Mutating a nanobody against a Bacteroidales OmpH family outer membrane protein

The nanobody covers a helical surface of this Bacteroidales OmpH family outer membrane protein, where aromatic rings, leucines and methionines lie beside acidic side chains. At the start it also touches the target's hydrophobic N-terminal stretch.

Target sequence: MKRLLLSFLIATAATQAFAQGNATVTAAANETPATGTDAAVHASHTNVQPFRFGYFSYQKTFEAMPDHVIAQRNIEDLKAKYDKEMKRVEEEFNQKYELFLDGQRDFAPSIRHKRQAELQELMEKNMAFKAEAQRLLKEAQDNAYKPLRDKIAAALQKVGKEKGLAFILNTDNNAAPFIDPTTGFDVQADVDAALR

Starting nanobody: QVQLQESGGGLVQAGGSLRLSCTTSGLSSRIFRLSWFRQAPGEEREFVGAIVPIFDITDYADSVKGRFTISRDNAKNTFYLQMNSLKTEDTAVYYCAAQLGPTLSDDYKDAYWGQGTQVTVSS

Predicted structure:
């Protein structure tokens, strides 16, 4: 399909938004079932028990994990290898393209068409490589990050249960510009400790 | 080096037609890709369409498909943007941009740009 060459005109990489993190709520129900209605959202205002929740920065926790530092470096190294190969195949095409332009007036029509078709085939091959490299990079990132996200989810459940929290709120992107310090508790350090 | 000059802009009624020209000089025969962009006041520059002359292929933004057509006249070193069924939202400064070598990059940082021509579509 001839339109493959033009579809690369626009940067369309759908970035994995790992900064979004998981849902802003990973609350376990209160670990003491005797107040089991505290997790029921607005079910009854007659239960005047202190509503306790935690908050932390998901992105700060994620980026601080030692395994994230290692994963990030490995992904960057893989990206650099693909970028180098992309540059090499672009230079190869450019050289063959320049030779074709310089010589095309001297070719017989059937030879010129054959050489033009060879150039188009090479460009399509190079574009397919670029698309595959982008796919493999995304896959490597997803595979590297999933275990880390699973560890954070487990740490959040542990901290929430141990501290009797209704939920733990992710504060990234200014999601909670005000938090009452008598009901909302900073659990950043607790989550980080649970990940060690 | 390639130099680009747009012309053919002006005022046109909605539903009307206009043909823009991009006259090229210098290394015109080595243009791998010729693109049209437009920019309305206070907005980012928007891709309109492109032609890759060696492969005789064209592509268009969805907003202009079926209304705009890119063509060329090699004897005059000129590329054309035929704009039909014009709408008020087509009002913008239109630019042509040329890339001499093929690139897998889509950031246009090595492209040569014309000065632009104003198109105004009145209702």
């Amino acid at each position: 399909m001839k339109r493959l060459l033009l579809s690369f005109l626009i940067a369309t990489a759908a970035t994995q938004a790992f900064a979004q993190g998981n849902a802003t709520v990973t609350a376990a129900a209160n670990e003491t079932p005797a107040t089991g209605t505290d997790a029921a959202v607005h079910a009854s205002h007659t239960n005047v028990q202190p509503f306790r929740f935690g908050y932390f920065s998901y992105q700060k926790t994620f980026e601080a994990m030692p395994d994230h530092v290692i994963a990030q470096r490995n992904i960057e190294d893989l990206k650099a290898k693909y970028d180098k190969e992309m540059k090499r195949v672009e230079e190869e095409f450019n050289q063959k393209y320049e030779l074709f332009l310089d010589g095309q007036r001297d070719f017989a029509p059937s030879i010129r068409h054959k050489r033009q078709a060879e150039l188009q085939e090479l460009m399509e091959k190079n574009m397919a490589f670029k698309a595959e490299a982008q796919r493999l990079l995304k896959e490597a990132q997803d595979n590297a990050y999933k275990p880390l996200r699973d560890k954070i989810a487990a740490a959040l459940q542990k901290v929430g249960k141990e501290k009797g929290l209704a939920f733990i709120l992710n504060t990234d992107n200014n999601a909670a510009p005000f938090i009452d310090p008598t009901t909302g508790f900073d659990v950043q350090a607790d989550v980080d400790a649970a990940l060690r | 080096q390639v130099q680009l000059q747009e012309s053919g802009g002006g005022l046109v009624q909605a539903g009307g037609s206009l043909r823009l020209s991009c006259t090229t000089s210098g290394l015109s025969s080595r243009i791998f890709r010729l693109s049209w962009f437009r920019q309305a006041p206070g907005e980012e520059r928007e891709f309109v369409g492109a032609i890759v002359p060696i492969f005789d292929i064209t592509d268009y933004a969805d907003s202009v498909k079926g209304r705009f057509t890119i063509s060329r006249d090699n004897a005059k070193n000129t590329f054309y943007l035929q704009m039909n069924s014009l709408k008020t939202e087509d009002t913008a400064v239109y630019y042509c941009a040329a890339q001499l070598g093929p690139t897998l990059s889509d950031d246009y940082k090595d492209a040569y740009w014309g000065q632009g021509t104003q198109v105004t579509v009145s209702s």

All structures and binding effects here are computed, not measured. Numbering is sequential along each chain, with no antibody scheme. Mutations are always in the nanobody, and each variant is compared with the baseline, the best design so far. Only a predicted improvement is carried forward.

1. S29R/F55N changes S29 in CDR1, which grazes target L101, and F55 in CDR2, which rests on target L119 and Q120. The variant is predicted to be a severely compromised binder. No reliable pose emerges. Removing a large hydrophobic side chain from 55 is a plausible cause, though S29R may contribute.

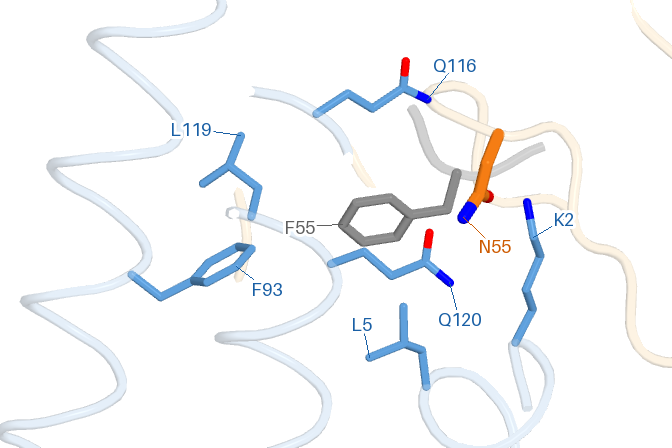
F55N overlaid on the earlier pose, with the old side chain gray, the new one orange and target residues, including F93, L119 and Q120, blue. Here and below, any dashes link polar atoms that lie close in one sampled model; the text counts only contacts that most of the models share.

2. F32V shrinks a CDR1 side chain lying against target F93 and Y97. Swapped into the baseline, the change impairs predicted binding. The complex cannot be modelled with confidence, but valine is probably too short to cover those rings.

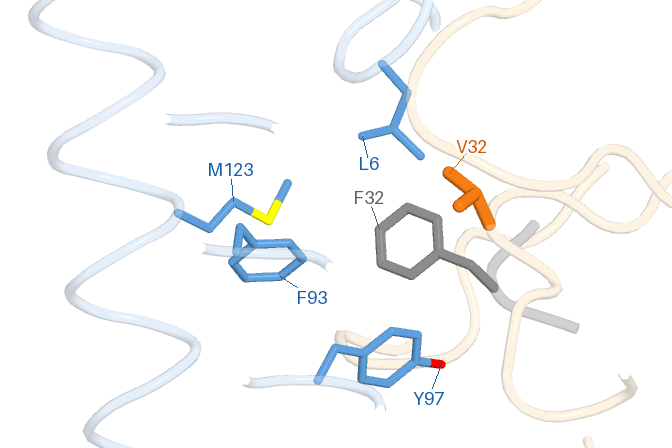
F32V beside target F93, Y97 and M123.

3. I57V/Y108Q alters I57 in CDR2, which meets target K2, L5 and L6, and Y108 in CDR3, which has no consistent partner. The substitutions are about neutral for predicted affinity. V57 sits on target L6 and L9, Q108 skims target A11, and nanobody D106 gains a salt bridge to target K130. These rearrangements seem to matter little.

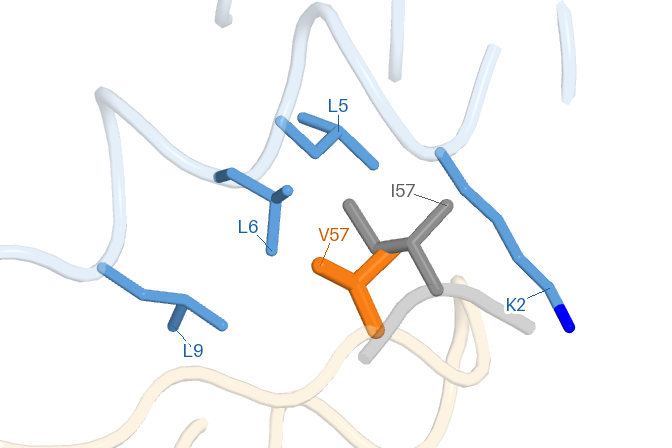
I57V with target K2, L5, L6 and L9.

4. I54Y replaces a CDR2 residue that contacts target Y97 and F100 and hydrogen-bonds through its backbone to target Q116. The variant is modelled as roughly equivalent to the baseline. Y54 keeps that bond, lies against target F100, L101 and Q116, and hydrogen-bonds to target Q104. The pose moves and nanobody R30 loses its salt bridge to target D102, so gains and losses may cancel.

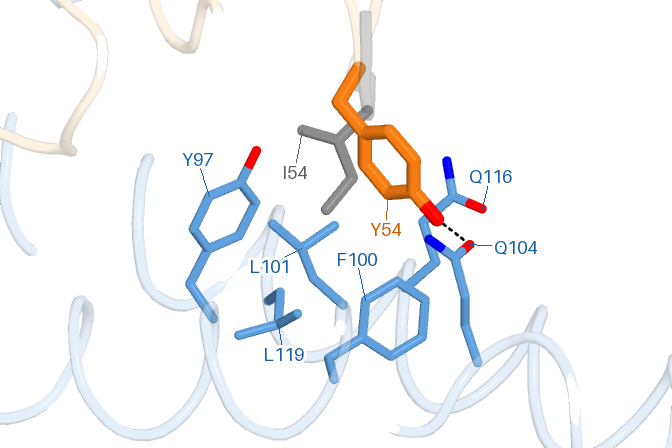
I54Y among target Y97, F100, L101, Q104 and Q116.

5. L104E puts an acid in CDR3, where leucine touches target M86 and M127 and its backbone bonds to target E90 and K130. The change leaves predicted binding essentially unaltered. In a shifted pose, E104 finds no lasting partner, nanobody T103 loses its hydrogen bond to target E90, and nanobody F55 reaches target M123. The leucine appears less essential than its contacts suggest.

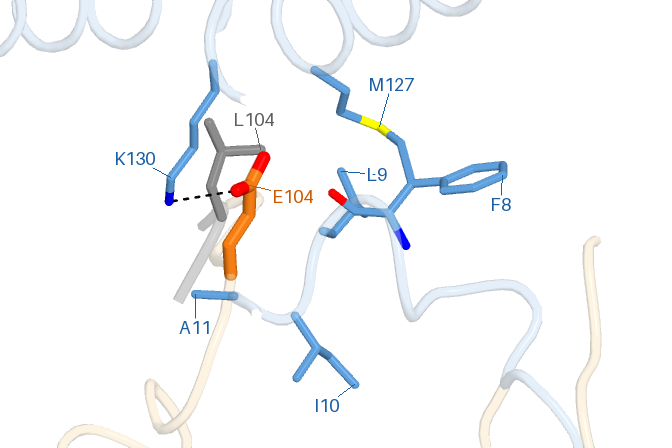
L104E near target M127 and K130, with the previous nanobody overlaid on the new pose.

6. R30M removes a CDR1 arginine that forms salt bridges with target E98 and D102 and leans on target L101. The substitution reduces predicted affinity. There is no dependable pose to inspect, but the likely cost is the missing positive charge beside those acids.

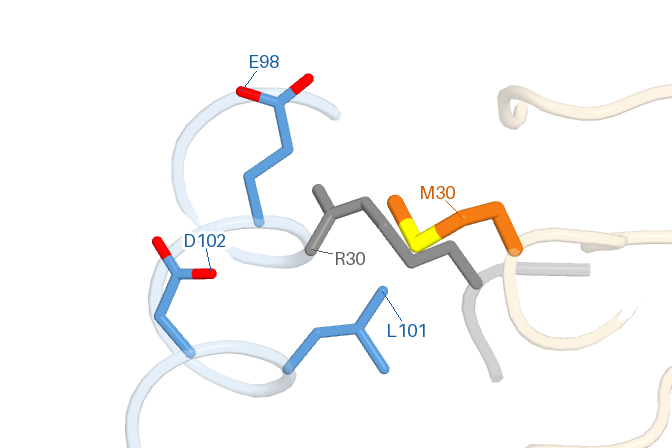
R30M with target E98, L101 and D102.

7. L104M/D106F changes the CDR3 leucine on target M86 and M127 and an aspartate touching target A11. The variant is predicted to bind much like the baseline. M104 spreads over target M86, E90, M123, N126, M127 and K130, and F106 meets target F8, L9 and M127. Nanobody T103 loses its bond to target E90, which may offset the broader packing.

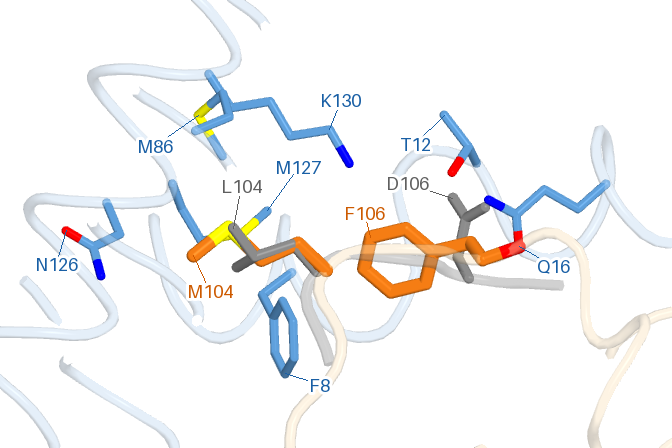
L104M/D106F with target F8, M86, N126, M127 and K130.

8. S29I/L100P alters S29 in CDR1 and L100 in CDR3, which only brush target L101 and Y97, respectively. Placed in the baseline, the pair weakens predicted binding. No trustworthy pose results, and such light contacts do not explain the drop. Either mutation could distort its loop, with proline particularly restrictive for a backbone.

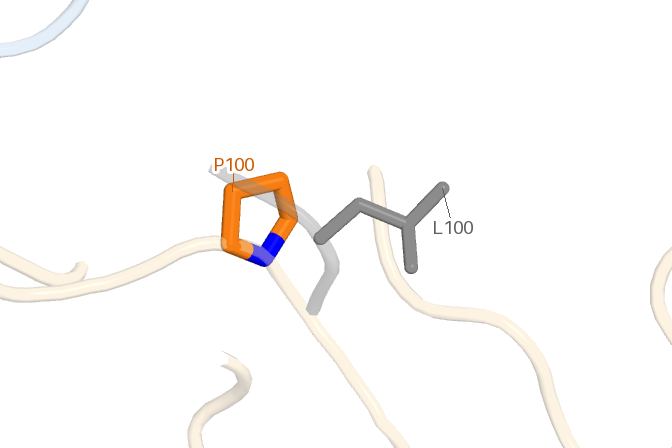
L100P overlaid on the earlier design's pose.

9. R30K/Y108M replaces the arginine paired with target E98 and D102, plus the CDR3 tyrosine that lacks a regular contact. The substitutions are roughly neutral for computed affinity. K30 keeps the salt bridge to target E98, while M108 stays unengaged. Set beside R30M, this suggests that positive charge matters more than arginine's shape.

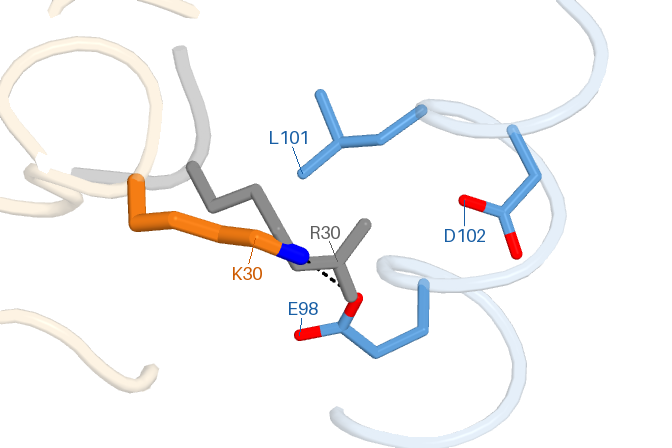
R30K with target E98, L101 and D102.

10. I54L/I57M changes the CDR2 isoleucines, I54 on target Y97 and F100, and I57 on target K2, L5 and L6. The variant is predicted to be an improved binder and becomes the baseline. L54 keeps its contacts and adds packing against target Q116, while M57 moves over to target Q120 and M123. In the shifted pose, nanobody F55 gains target F93, Q116 and M123. Fuller coverage of the helices probably helps, though neither mutation can be credited alone.

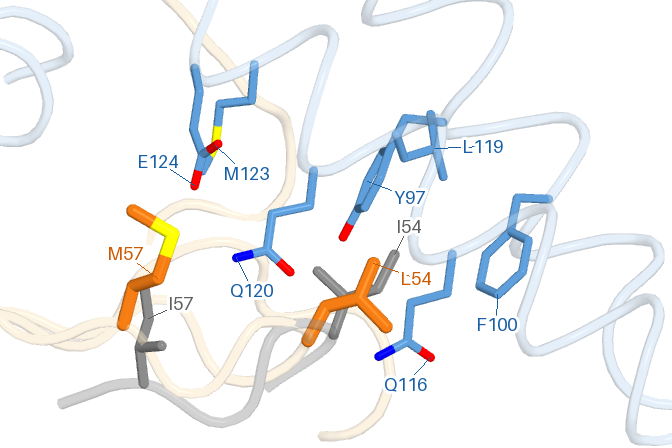
I54L/I57M with target Y97, F100, Q116, Q120 and M123.

11. L100I/G101R alters CDR3 neighbours, a leucine grazing target Y97 and a glycine with no stable contact. Swapped into the baseline, the pair boosts predicted binding and is carried forward. The pose adjusts, and R101 forms a salt bridge with target E91 and lies against target N94. I100 still only grazes target Y97, so arginine looks the likelier contributor, although it is not tested alone.

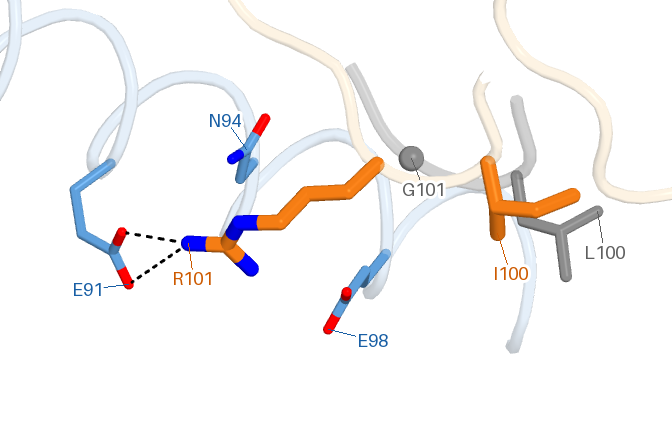
L100I/G101R with target E91, N94 and E98.

12. A50M/S105W enlarges A50 in CDR2 and S105 in CDR3, which lightly touch target L4 and K130, respectively. The substitutions are about neutral for predicted affinity. M50 has no consistent partner, while W105 covers target D83 and M86 and hydrogen-bonds to target E90. The contacts do not explain why this brings no gain.

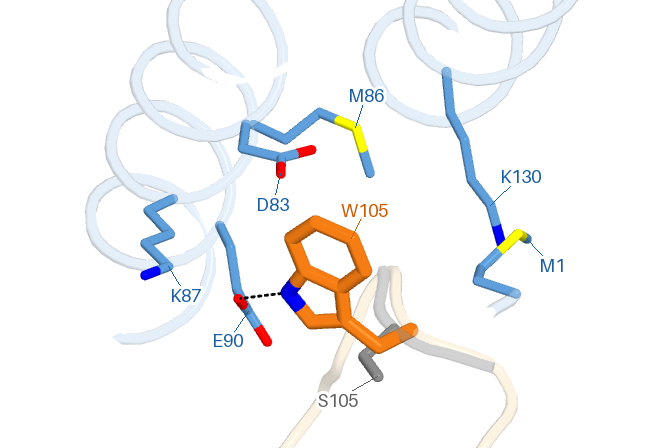
S105W with target D83, M86, E90 and K130.

13. T58I/D59E changes CDR2, where T58 skims target R3 and L4, and D59 contacts target L4 and S7, bonding to the latter's backbone. The variant is computed to bind about as well as the baseline. I58 brushes target M1 and L4, and E59 transfers the packing and hydrogen bond to target L6. These N-terminal contacts look interchangeable.

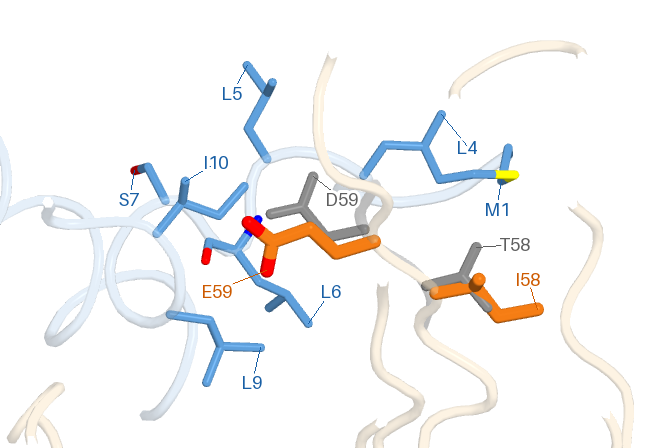
T58I/D59E with target M1, L4, L6 and S7.

14. L54D/T103G replaces the CDR2 leucine on target Y97, F100 and Q116, and the CDR3 threonine bonded to target E90. In the baseline, the pair greatly impairs predicted binding. D54 hydrogen-bonds to target Y97 but loses the packing, and G103 hardly reaches target E90. Charge against an aromatic patch is the likelier problem, since variants 5 and 7 tolerate losing the threonine's bond, though glycine may also loosen CDR3.

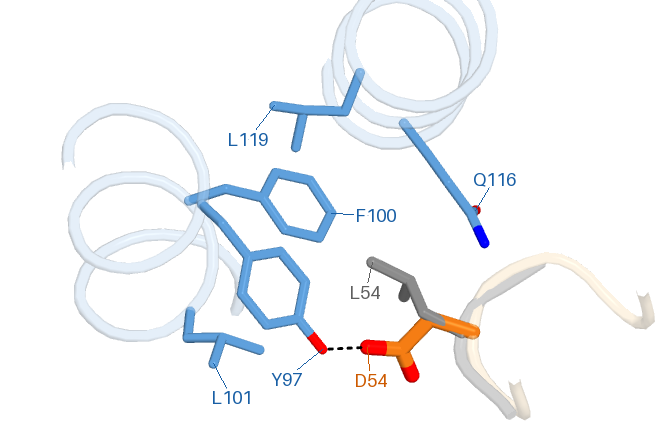
L54D with target Y97, F100 and Q116.

15. F55L trims the CDR2 residue now contacting target F93, Q116, L119, Q120 and M123. The substitution has little effect on predicted affinity. L55 retains target L119 and bonds through its backbone to target Q120. A smaller hydrophobic side chain apparently suffices here.

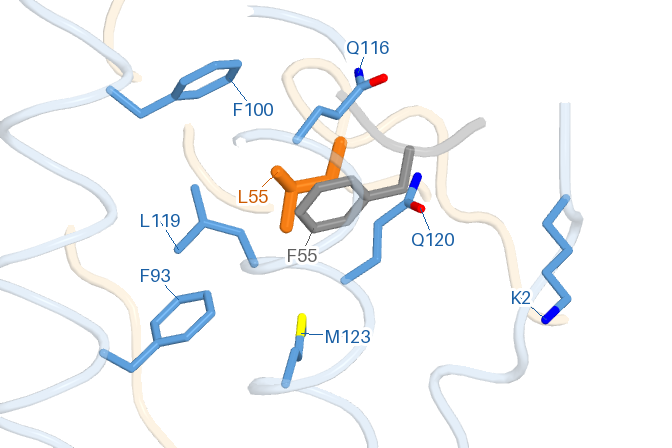
F55L with target F93, Q116, L119, Q120 and M123.

16. P102F replaces a CDR3 proline that sits on target F93, N94 and Y97, with a backbone bond to that asparagine. The variant is predicted to be a stronger binder and becomes the baseline. F102 keeps the bond and contacts target E90, F93, M123, N126 and M127, while nanobody R30 and I31 gain backbone bonds to target Y97. The ring probably fills a largely hydrophobic space between the helices that proline cannot span.

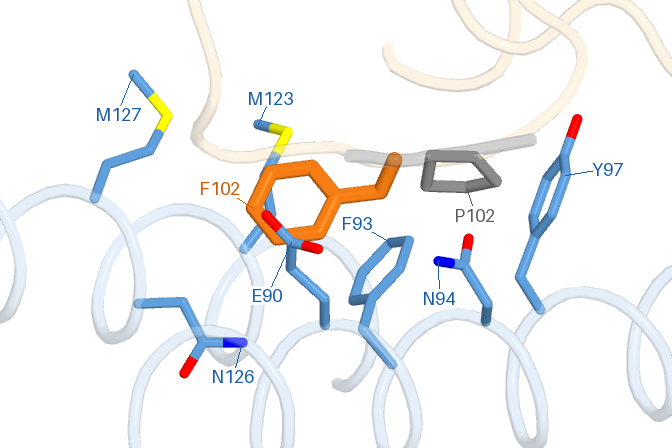
P102F with target E90, F93, N94, M123, N126 and M127.

17. I100D/F102D puts acids in place of the CDR3 isoleucine brushing target Y97 and E98 and the ring against target F93, M123 and M127. Introduced into the baseline, the pair sharply weakens predicted binding. Neither aspartate holds a contact, the pose moves, and the CDR1 backbone bonds to target Y97 disappear. Lost packing and repulsion from the target's acids are both plausible causes.

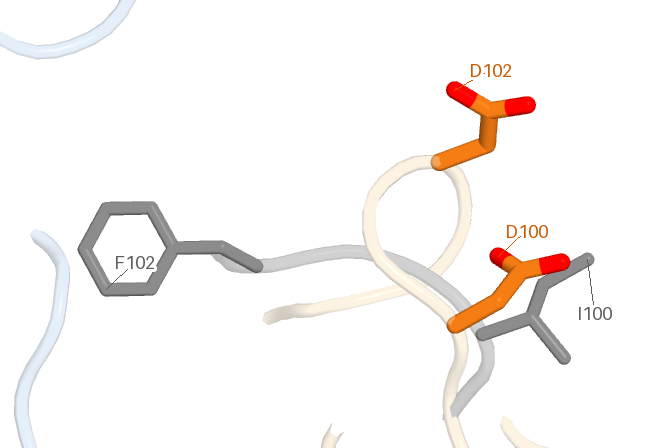
I100D/F102D, with the previous nanobody overlaid on the new pose.

18. F32L/I100L changes the CDR1 ring on target F93, Y97 and M123, and restores leucine where I100 skims target Y97 and E98. The substitutions are about neutral for predicted affinity. L32 keeps the ring's partners, suggesting that leucine has the reach valine lacks, and L100 remains peripheral. The pose shifts and nanobody R101 loses its salt bridge to target E91, so that bridge may be dispensable.

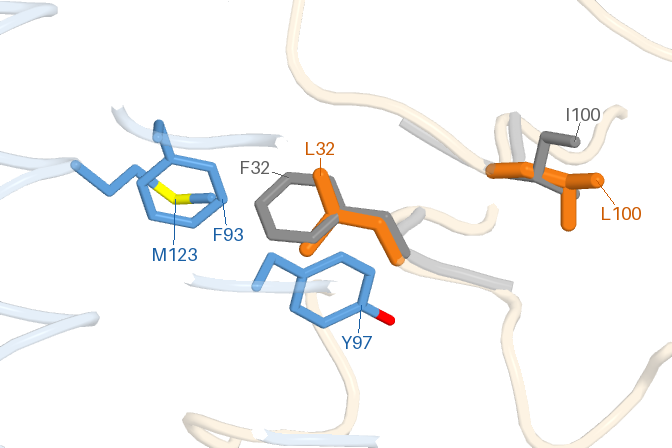
F32L/I100L with target F93, Y97 and M123.

The best design overall is variant 16, which carries I54L/I57M/L100I/G101R/P102F. It is predicted to bind far better than the starting nanobody, and its interface is modelled with confidence.

Final nanobody: QVQLQESGGGLVQAGGSLRLSCTTSGLSSRIFRLSWFRQAPGEEREFVGAIVPLFDMTDYADSVKGRFTISRDNAKNTFYLQMNSLKTEDTAVYYCAAQIRFTLSDDYKDAYWGQGTQVTVSS

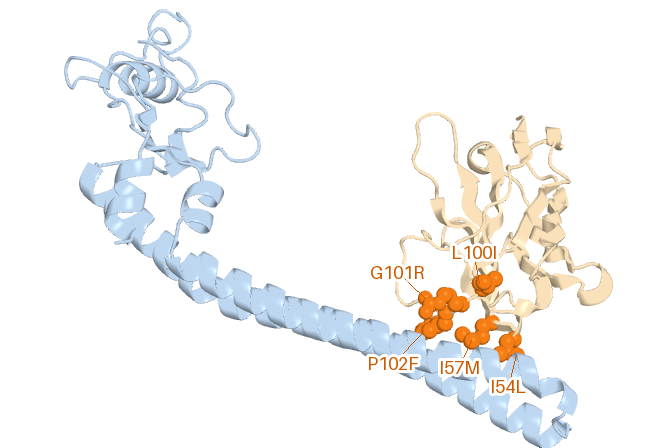
The whole final complex, with the target pale blue, the nanobody pale orange and side chains that differ from the start as orange spheres.

For this target, the predictions favor hydrophobic coverage of the helices, with positive charges beside the neighbouring acids. Nanobody position 102 gives the clearest single gain, with phenylalanine reaching from target F93 to M123 and M127. Positions 32 and 55 accept phenylalanine or leucine. Leucine at 54 and methionine at 57 are favored as a pair, covering target Y97, F100, Q120 and M123. Position 30 wants arginine or lysine facing target E98, and arginine at 101, introduced together with L100I, suits the area around target E91 and N94. Nanobody T103 and L104 add hydrogen bonds to target E90, although 104 tolerates quite different side chains.

The predictions argue against removing the charge at 30 or shrinking 32 to valine. The worst variants all put asparagine or aspartate at 54, 55 or 102, each alongside another mutation, and S29I/L100P is also disfavored. Extra bulk at 105 or 106 and reshuffled contacts with the target's N-terminus bring no predicted benefit in the combinations tried.